# Mutating a helical minibinder against MarR

The starting design was a 93-residue minibinder set against the multiple antibiotic resistance protein MarR from Paracoccaceae.

Target sequence: MSSPPIPDESLGFLLTDATRAIRRRFEQRATELGLSSAQWRVLVHLLRRGPLSQARLAEFLEIEPISVSRLVDRMQEAGWVEREPDPNDRRVKRVVAKRKAHAAFENARQIADDLYEQALAGLPPGALDTLTDALRRIIINLSDSPEAQDDR

Starting binder: MSIIEKVFEELYERMMEEFEKHDGIVSSKEVVKVFNKLVREFEFEDEEEDRLLDYRMSFLDDLDDFTGGSGLVELSVFKYYFKKAMEDIRADQ

This is the structural model for those sequences.
Amino acid sequence: MSSPPIPDESLGFLLTDATRAIRRRFEQRATELGLSSAQWRVLVHLLRRGPLSQARLAEFLEIEPISVSRLVDRMQEAGWVEREPDPNDRRVKRVVAKRKAHAAFENARQIADDLYEQALAGLPPGALDTLTDALRRIIINLSDSPEAQDDR
Amino acid sequence: MSIIEKVFEELYERMMEEFEKHDGIVSSKEVVKVFNKLVREFEFEDEEEDRLLDYRMSFLDDLDDFTGGSGLVELSVFKYYFKKAMEDIRADQ
């Protein structure tokens, strides 16, 4: 059996590895808020999308409903979330972020600011602007709409 | 060897069979299916399950980010990020 060399310096691997490094450090710092990475992702979904059923959380986390139920049980016991009946179908329970979770999200902004300061350390002047412009151009070039490109 | 390492090593074995069946490319949904089956086959303490979920999600994120939403994972990409996941798991013990 042979496998081709992994091109770990290719653009695709570099983008993914940089994202991974940032994500891993953010989640490590988020444990200072008393949350595992999985618990944090539950909160992010709830704060961005509003209350969600456990079935929807299972889809987002790509785990089985019983695993979500155990995860939510632990989060509820710690005061992060609660379950409530869905107003449109009382047989369905939805998971709702509590006030403690909203406070943690506000702290997360400071963690993100500190992390990006660390991640960008050592870059020469102007490098961030150049990087940002390049990333925006990649997004534009891969846009589905030619009219969007013309409206630039 | 932690239970998390055992789960990931078993994932690797099963996924090598899946890659062979499919000429070196599998859907990311197949990786999720194998993970779900493995979680059912092992017994975890609450803290172990939370840690497994963390490593599992990080690994799947790496695969999904690299594939750019195609949902198709090449063998070389799987091995690369599997190695990184195992390095993280072993370093954290």

Binder helix 3 formed most of the interface. Its Leu53 and Met57 lay against target Ala38, while its acidic side chains paired with target Arg20, Arg23, Arg41, Arg70 and Arg74. Binder Phe66 joined Tyr80 and Tyr81 of helix 4 around target Phe13, and helix 2 rested on the target loop carrying Glu62 and Glu64.

All structures and outcomes here were computed rather than measured, so treat any effect on binding as a plausible prediction.

## Candidate 1: L53D+D54Y+Y81F

L53D+D54Y+Y81F was inferior to the start by the score. Binder Leu53 had nestled against target Ala38, Ile63 and Leu71, whereas aspartate hardly reached that surface. Binder Tyr54 found target Glu27, but Phe81 lacked the hydroxyl that had bonded to target Asp17. Putting a charge on a hydrophobic patch was a plausible cost, though no mutation was isolated.

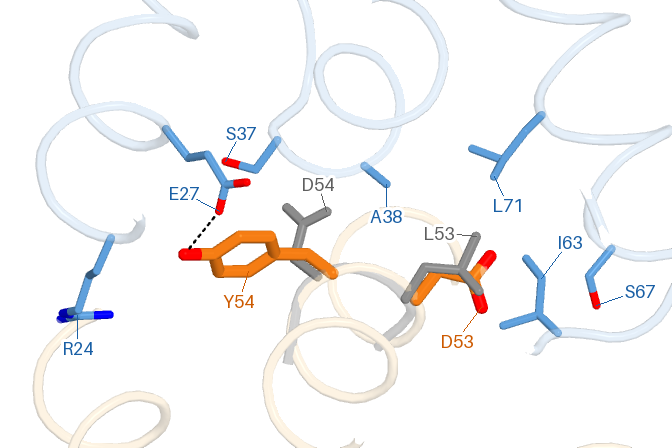
D54Y and L53D near target Glu27, Ala38 and Ile63, with old side chains gray, new ones orange and target residues blue. Only one of the repeated predictions is pictured each time, with dashes for its possible hydrogen bonds; only those that persist from model to model count as bonds in the text.

## Candidate 2: D54Y+S76Y

D54Y+S76Y scored as superior and became the current lead. On helix 3, Tyr54 exchanged aspartate's hydrogen bonds to the backbone of target Ser37 and Ala38 for packing and a hydrogen bond with target Glu27. On helix 4, Tyr76 reached target Pro7 and Phe13, where serine had made no lasting contact. Either ring may have helped by covering more surface.

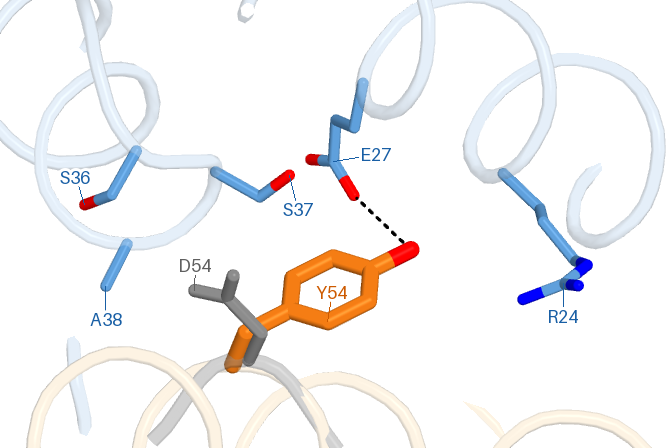
D54Y beside target Glu27, Ser37 and Ala38.

## Candidate 3: F66L

F66L left the score about level and was not kept. At the end of binder helix 3, leucine covered target Gly12 and Phe13 as phenylalanine had, suggesting that this spot did not require an aromatic ring.

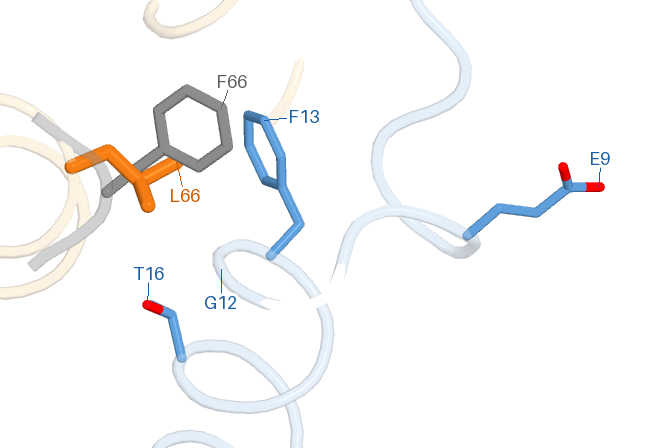
F66L next to target Gly12 and Phe13.

## Candidate 4: D50E+S58E

With D50E+S58E the result was roughly a tie, so the current lead stayed. Binder Glu50 preserved aspartate's bonds to target Ser36, Gln39 and Arg74. Binder Glu58, replacing a scarcely engaged serine, formed salt bridges with target Arg23 and Arg41 but also approached target Glu27. That repulsion may have offset the attraction.

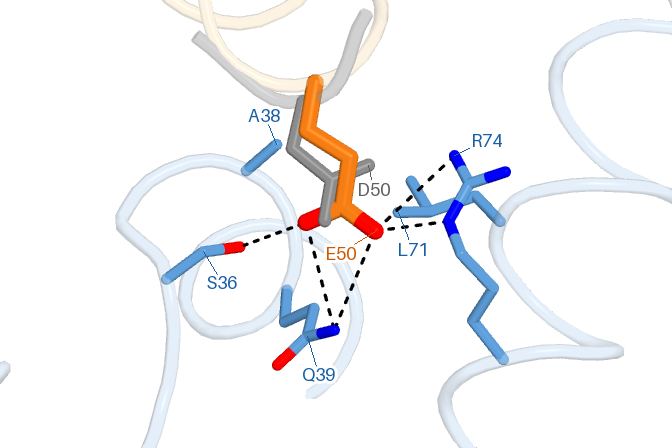
D50E among target Ser36, Gln39 and Arg74.

## Candidate 5: L60R+D61L+D62M

By the score, L60R+D61L+D62M was inferior to the current lead. Binder Arg60 gained a salt bridge to target Glu62. However, binder Leu61 and Met62 offered only packing where the aspartates had paired with target Arg20, Arg23 and Arg41. This basic stretch probably needed countercharge more than hydrophobic cover.

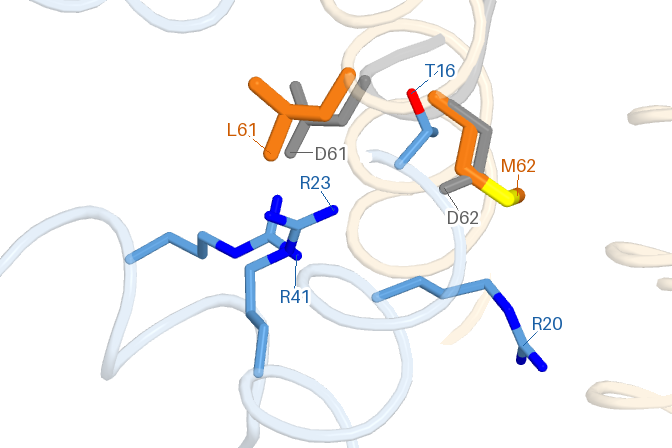
D62M and D61L facing target Arg20, Arg23 and Arg41.

## Candidate 6: R56Q

R56Q alone proved far superior by the score and was carried forward. On binder helix 3, glutamine stayed against target Ile63 but gave up arginine's hydrogen bond to the backbone of target Glu62. Binder Asn36 now bonded to that backbone and touched target Ile63, while binder Leu53 picked up target Ser67. The shorter, neutral side chain may have let its neighbors settle against the loop.

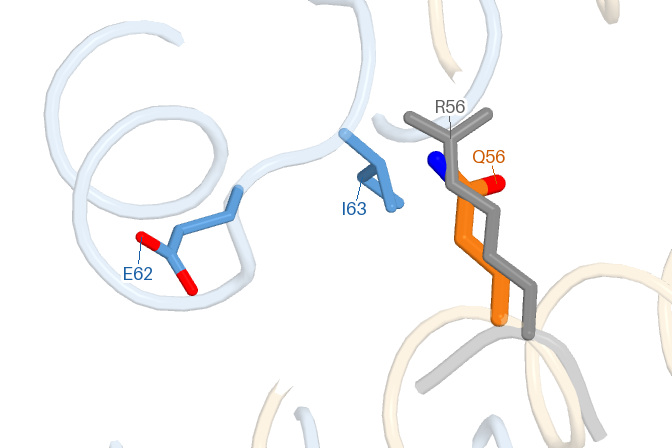
R56Q beside target Glu62 and Ile63.

## Candidate 7: E47D+D65N+F66Y

E47D+D65N+F66Y scored on a par with the current lead and was set aside. Binder position 47 had no persistent target contact in either form. Binder Asn65 lost the salt bridge to target Arg23, and binder Tyr66 retained target Phe13 but not Gly12. That bridge seemed dispensable, unless another mutation compensated.

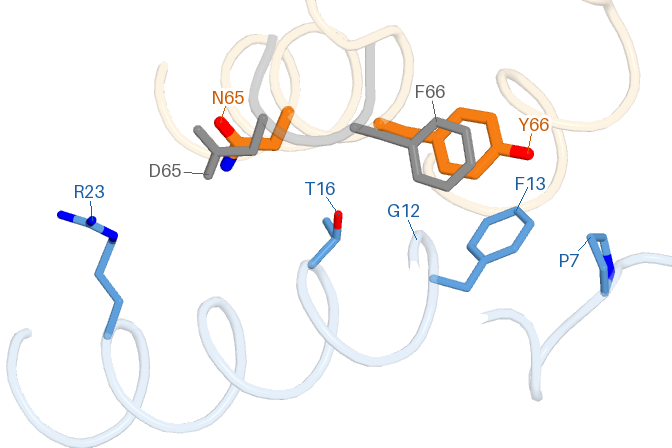
F66Y and D65N near target Phe13, Thr16 and Arg23.

## Candidate 8: Q56R+F66D+Y80F

Q56R+F66D+Y80F came out far inferior by the score. Binder Arg56 reclaimed the backbone of target Glu62, and binder Asn36 lost its recently gained contacts. Binder Phe80 could not hydrogen-bond to target Asp17, while binder Asp66 put a charge against target Phe13. Reversing R56Q likely contributed, and the other mutations may have added to the cost.

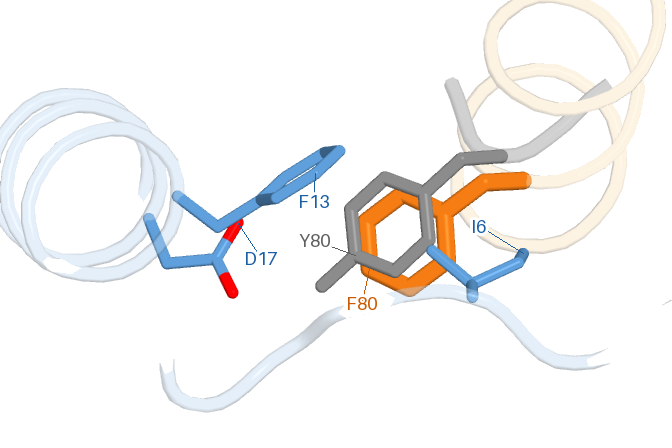
Y80F with target Ile6, Phe13 and Asp17.

## Candidate 9: V32R+F66W+Y80N

The score rated V32R+F66W+Y80N inferior. Binder Arg32 touched target Glu62 as valine had, without a salt bridge, and binder Trp66 kept target Phe13 but lost Gly12. Binder Asn80 only grazed target Phe13 and no longer bonded to target Asp17. Losing the tyrosine looked the likeliest cause, though it was not tested alone.

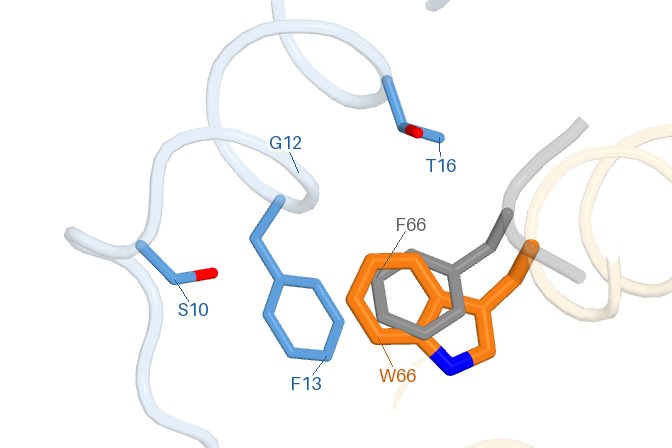
F66W near target Gly12, Phe13 and Thr16.

## Candidate 10: M57Y+K84R+D92A

M57Y+K84R+D92A was far inferior by the score. The binder could not be placed reliably, so there were no new contacts to interpret. In the current lead, Met57 had fitted among target Ala38, Arg41 and Leu61, binder Asp92 had paired with target Arg24, and binder Lys84 had been marginal. A rigid ring may have crowded the methionine site, or the lost charge may have mattered.

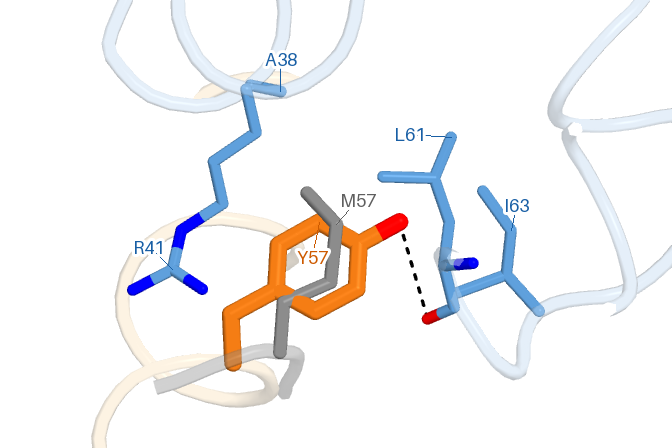
M57Y with target Ala38, Arg41 and Leu61.

## Candidate 11: D23G+L52V+K79V

D23G+L52V+K79V was superior by the score and took over as the current lead. These binder positions, in a loop, helix 3 and helix 4 respectively, made no sustained target contact before or after. Binder Asn36 even lost its bond to the backbone of target Glu62. The contacts did not explain the gain, although an effect on the binder's own fold was possible.

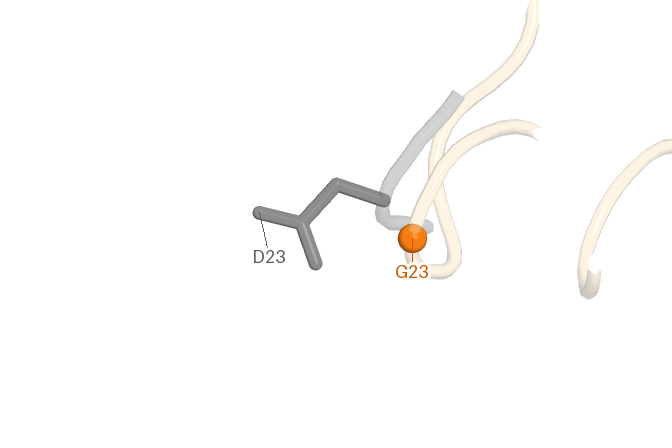
D23G in a binder loop, with no target residue near enough to draw.

## Candidate 12: D65N+F66Y+A85S

D65N+F66Y+A85S made little difference to the score and was dropped. Binder Asn65 again surrendered the salt bridge to target Arg23, while binder Tyr66 still covered target Gly12 and Phe13. Binder Ser85, like alanine, merely brushed target Arg20.

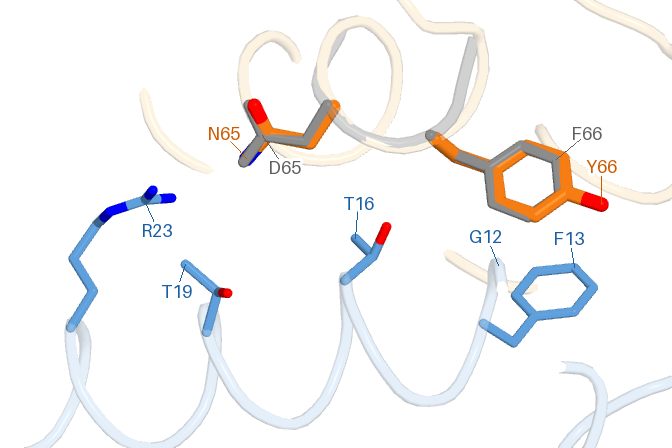
F66Y and D65N alongside target Gly12, Phe13 and Arg23.

## Candidate 13: R51A+D65N+F66Y

R51A+D65N+F66Y finished about even with the current lead, which remained in place. Neither arginine nor alanine at binder position 51 steadily engaged the target. Binder Asn65 and Tyr66 behaved as in the previous candidate, again suggesting a tolerant end to helix 3.

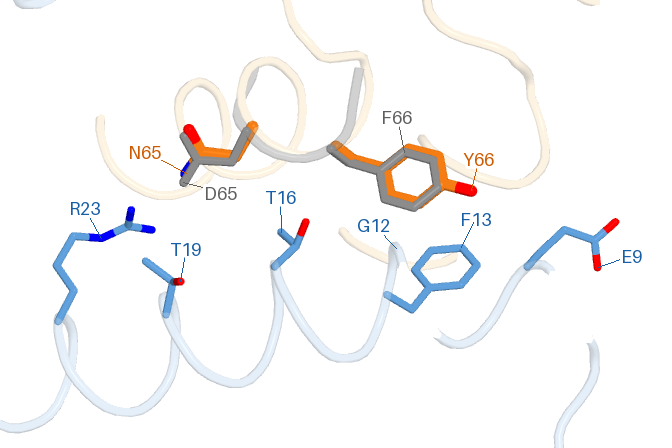
F66Y and D65N opposite target Phe13, Thr16 and Arg23.

## Candidate 14: F35L+D65N+F66Y

The score was essentially unchanged by F35L+D65N+F66Y, which was not adopted. Position 35 on binder helix 2 stayed out of the interface. Binder Asn65 lacked the salt bridge, and binder Tyr66 and Tyr76 both loosened from target Phe13. A new salt bridge from binder Lys84 to target Asp17 may have helped balance those losses.

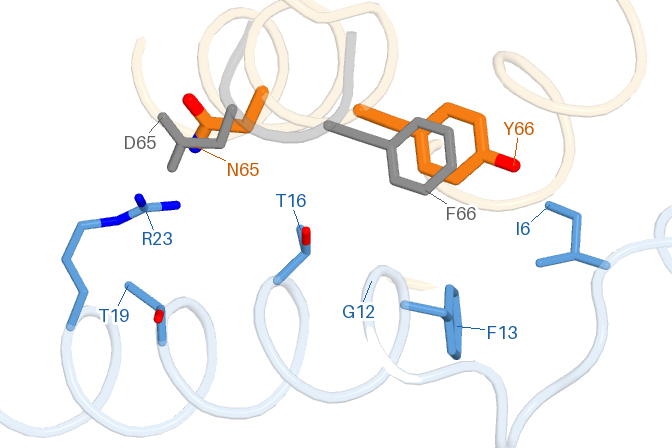
F66Y and D65N with target Gly12, Phe13, Thr16 and Arg23.

## Candidate 15: L53T+D61E+Y81W

L53T+D61E+Y81W scored as far inferior. Binder Thr53 lost most of leucine's packing against target Ile63 and Ser67. Binder Trp81 spread over more surface but forfeited the hydrogen bond to target Asp17. Since binder Glu61 retained the salt bridge to target Arg41, the other two mutations seemed likelier causes.

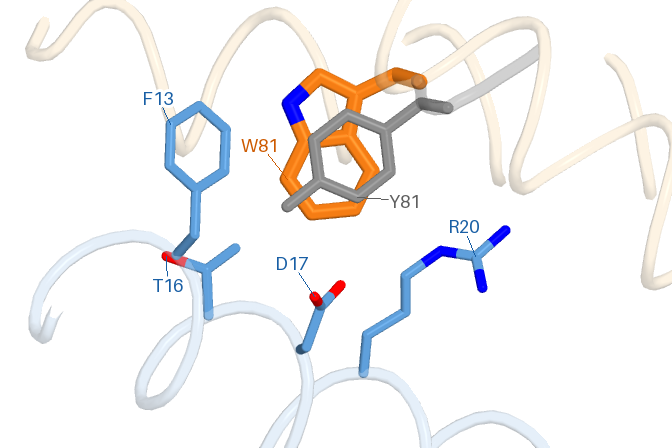
Y81W among target Phe13, Thr16, Asp17 and Arg20.

## The final design

Candidate 11 was the best overall, carrying D23G+L52V+D54Y+R56Q+S76Y+K79V. It was far superior to the start by the score, and its interface was predicted with confidence.

Final binder: MSIIEKVFEELYERMMEEFEKHGGIVSSKEVVKVFNKLVREFEFEDEEEDRVLYYQMSFLDDLDDFTGGSGLVELYVFVYYFKKAMEDIRADQ

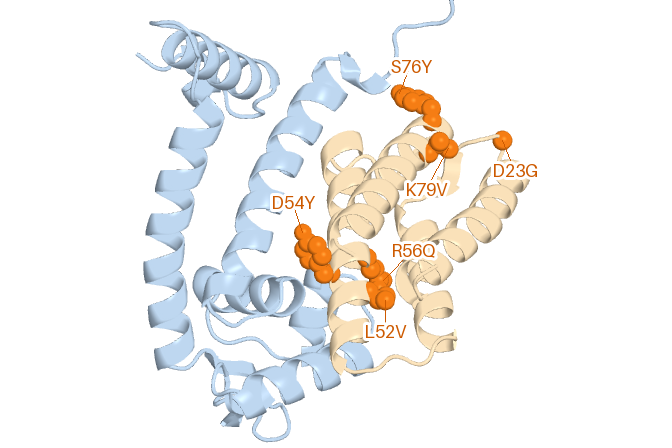
The final complex, with the target pale blue, the binder pale orange and side chains that differ from the start as orange spheres.

## What MarR wanted from a binder

The predictions favored a hydrophobic center on binder helix 3, with Leu53 against target Ile63 and flexible Met57 against target Ala38 and Leu61. Beside it, glutamine over arginine at binder position 56 was the only gain traced to a single mutation.

They also favored binder tyrosines at 80 and 81, each combining packing on target Phe13 with a hydrogen bond to target Asp17. Binder Tyr54 and Tyr76 helped as a pair. Acidic binder residues at 46, 49, 50, 61, 62, 88 and 92 matched the target's arginines, although several were never varied. Binder position 65 tolerated asparagine, and 66 accepted leucine or tyrosine.

The warnings came from combined mutations and were less certain. The predictions disfavored designs with a small polar residue at binder position 53, a ring at 57, hydrophobics at 61 and 62, or a replacement for either tyrosine at 80 or 81.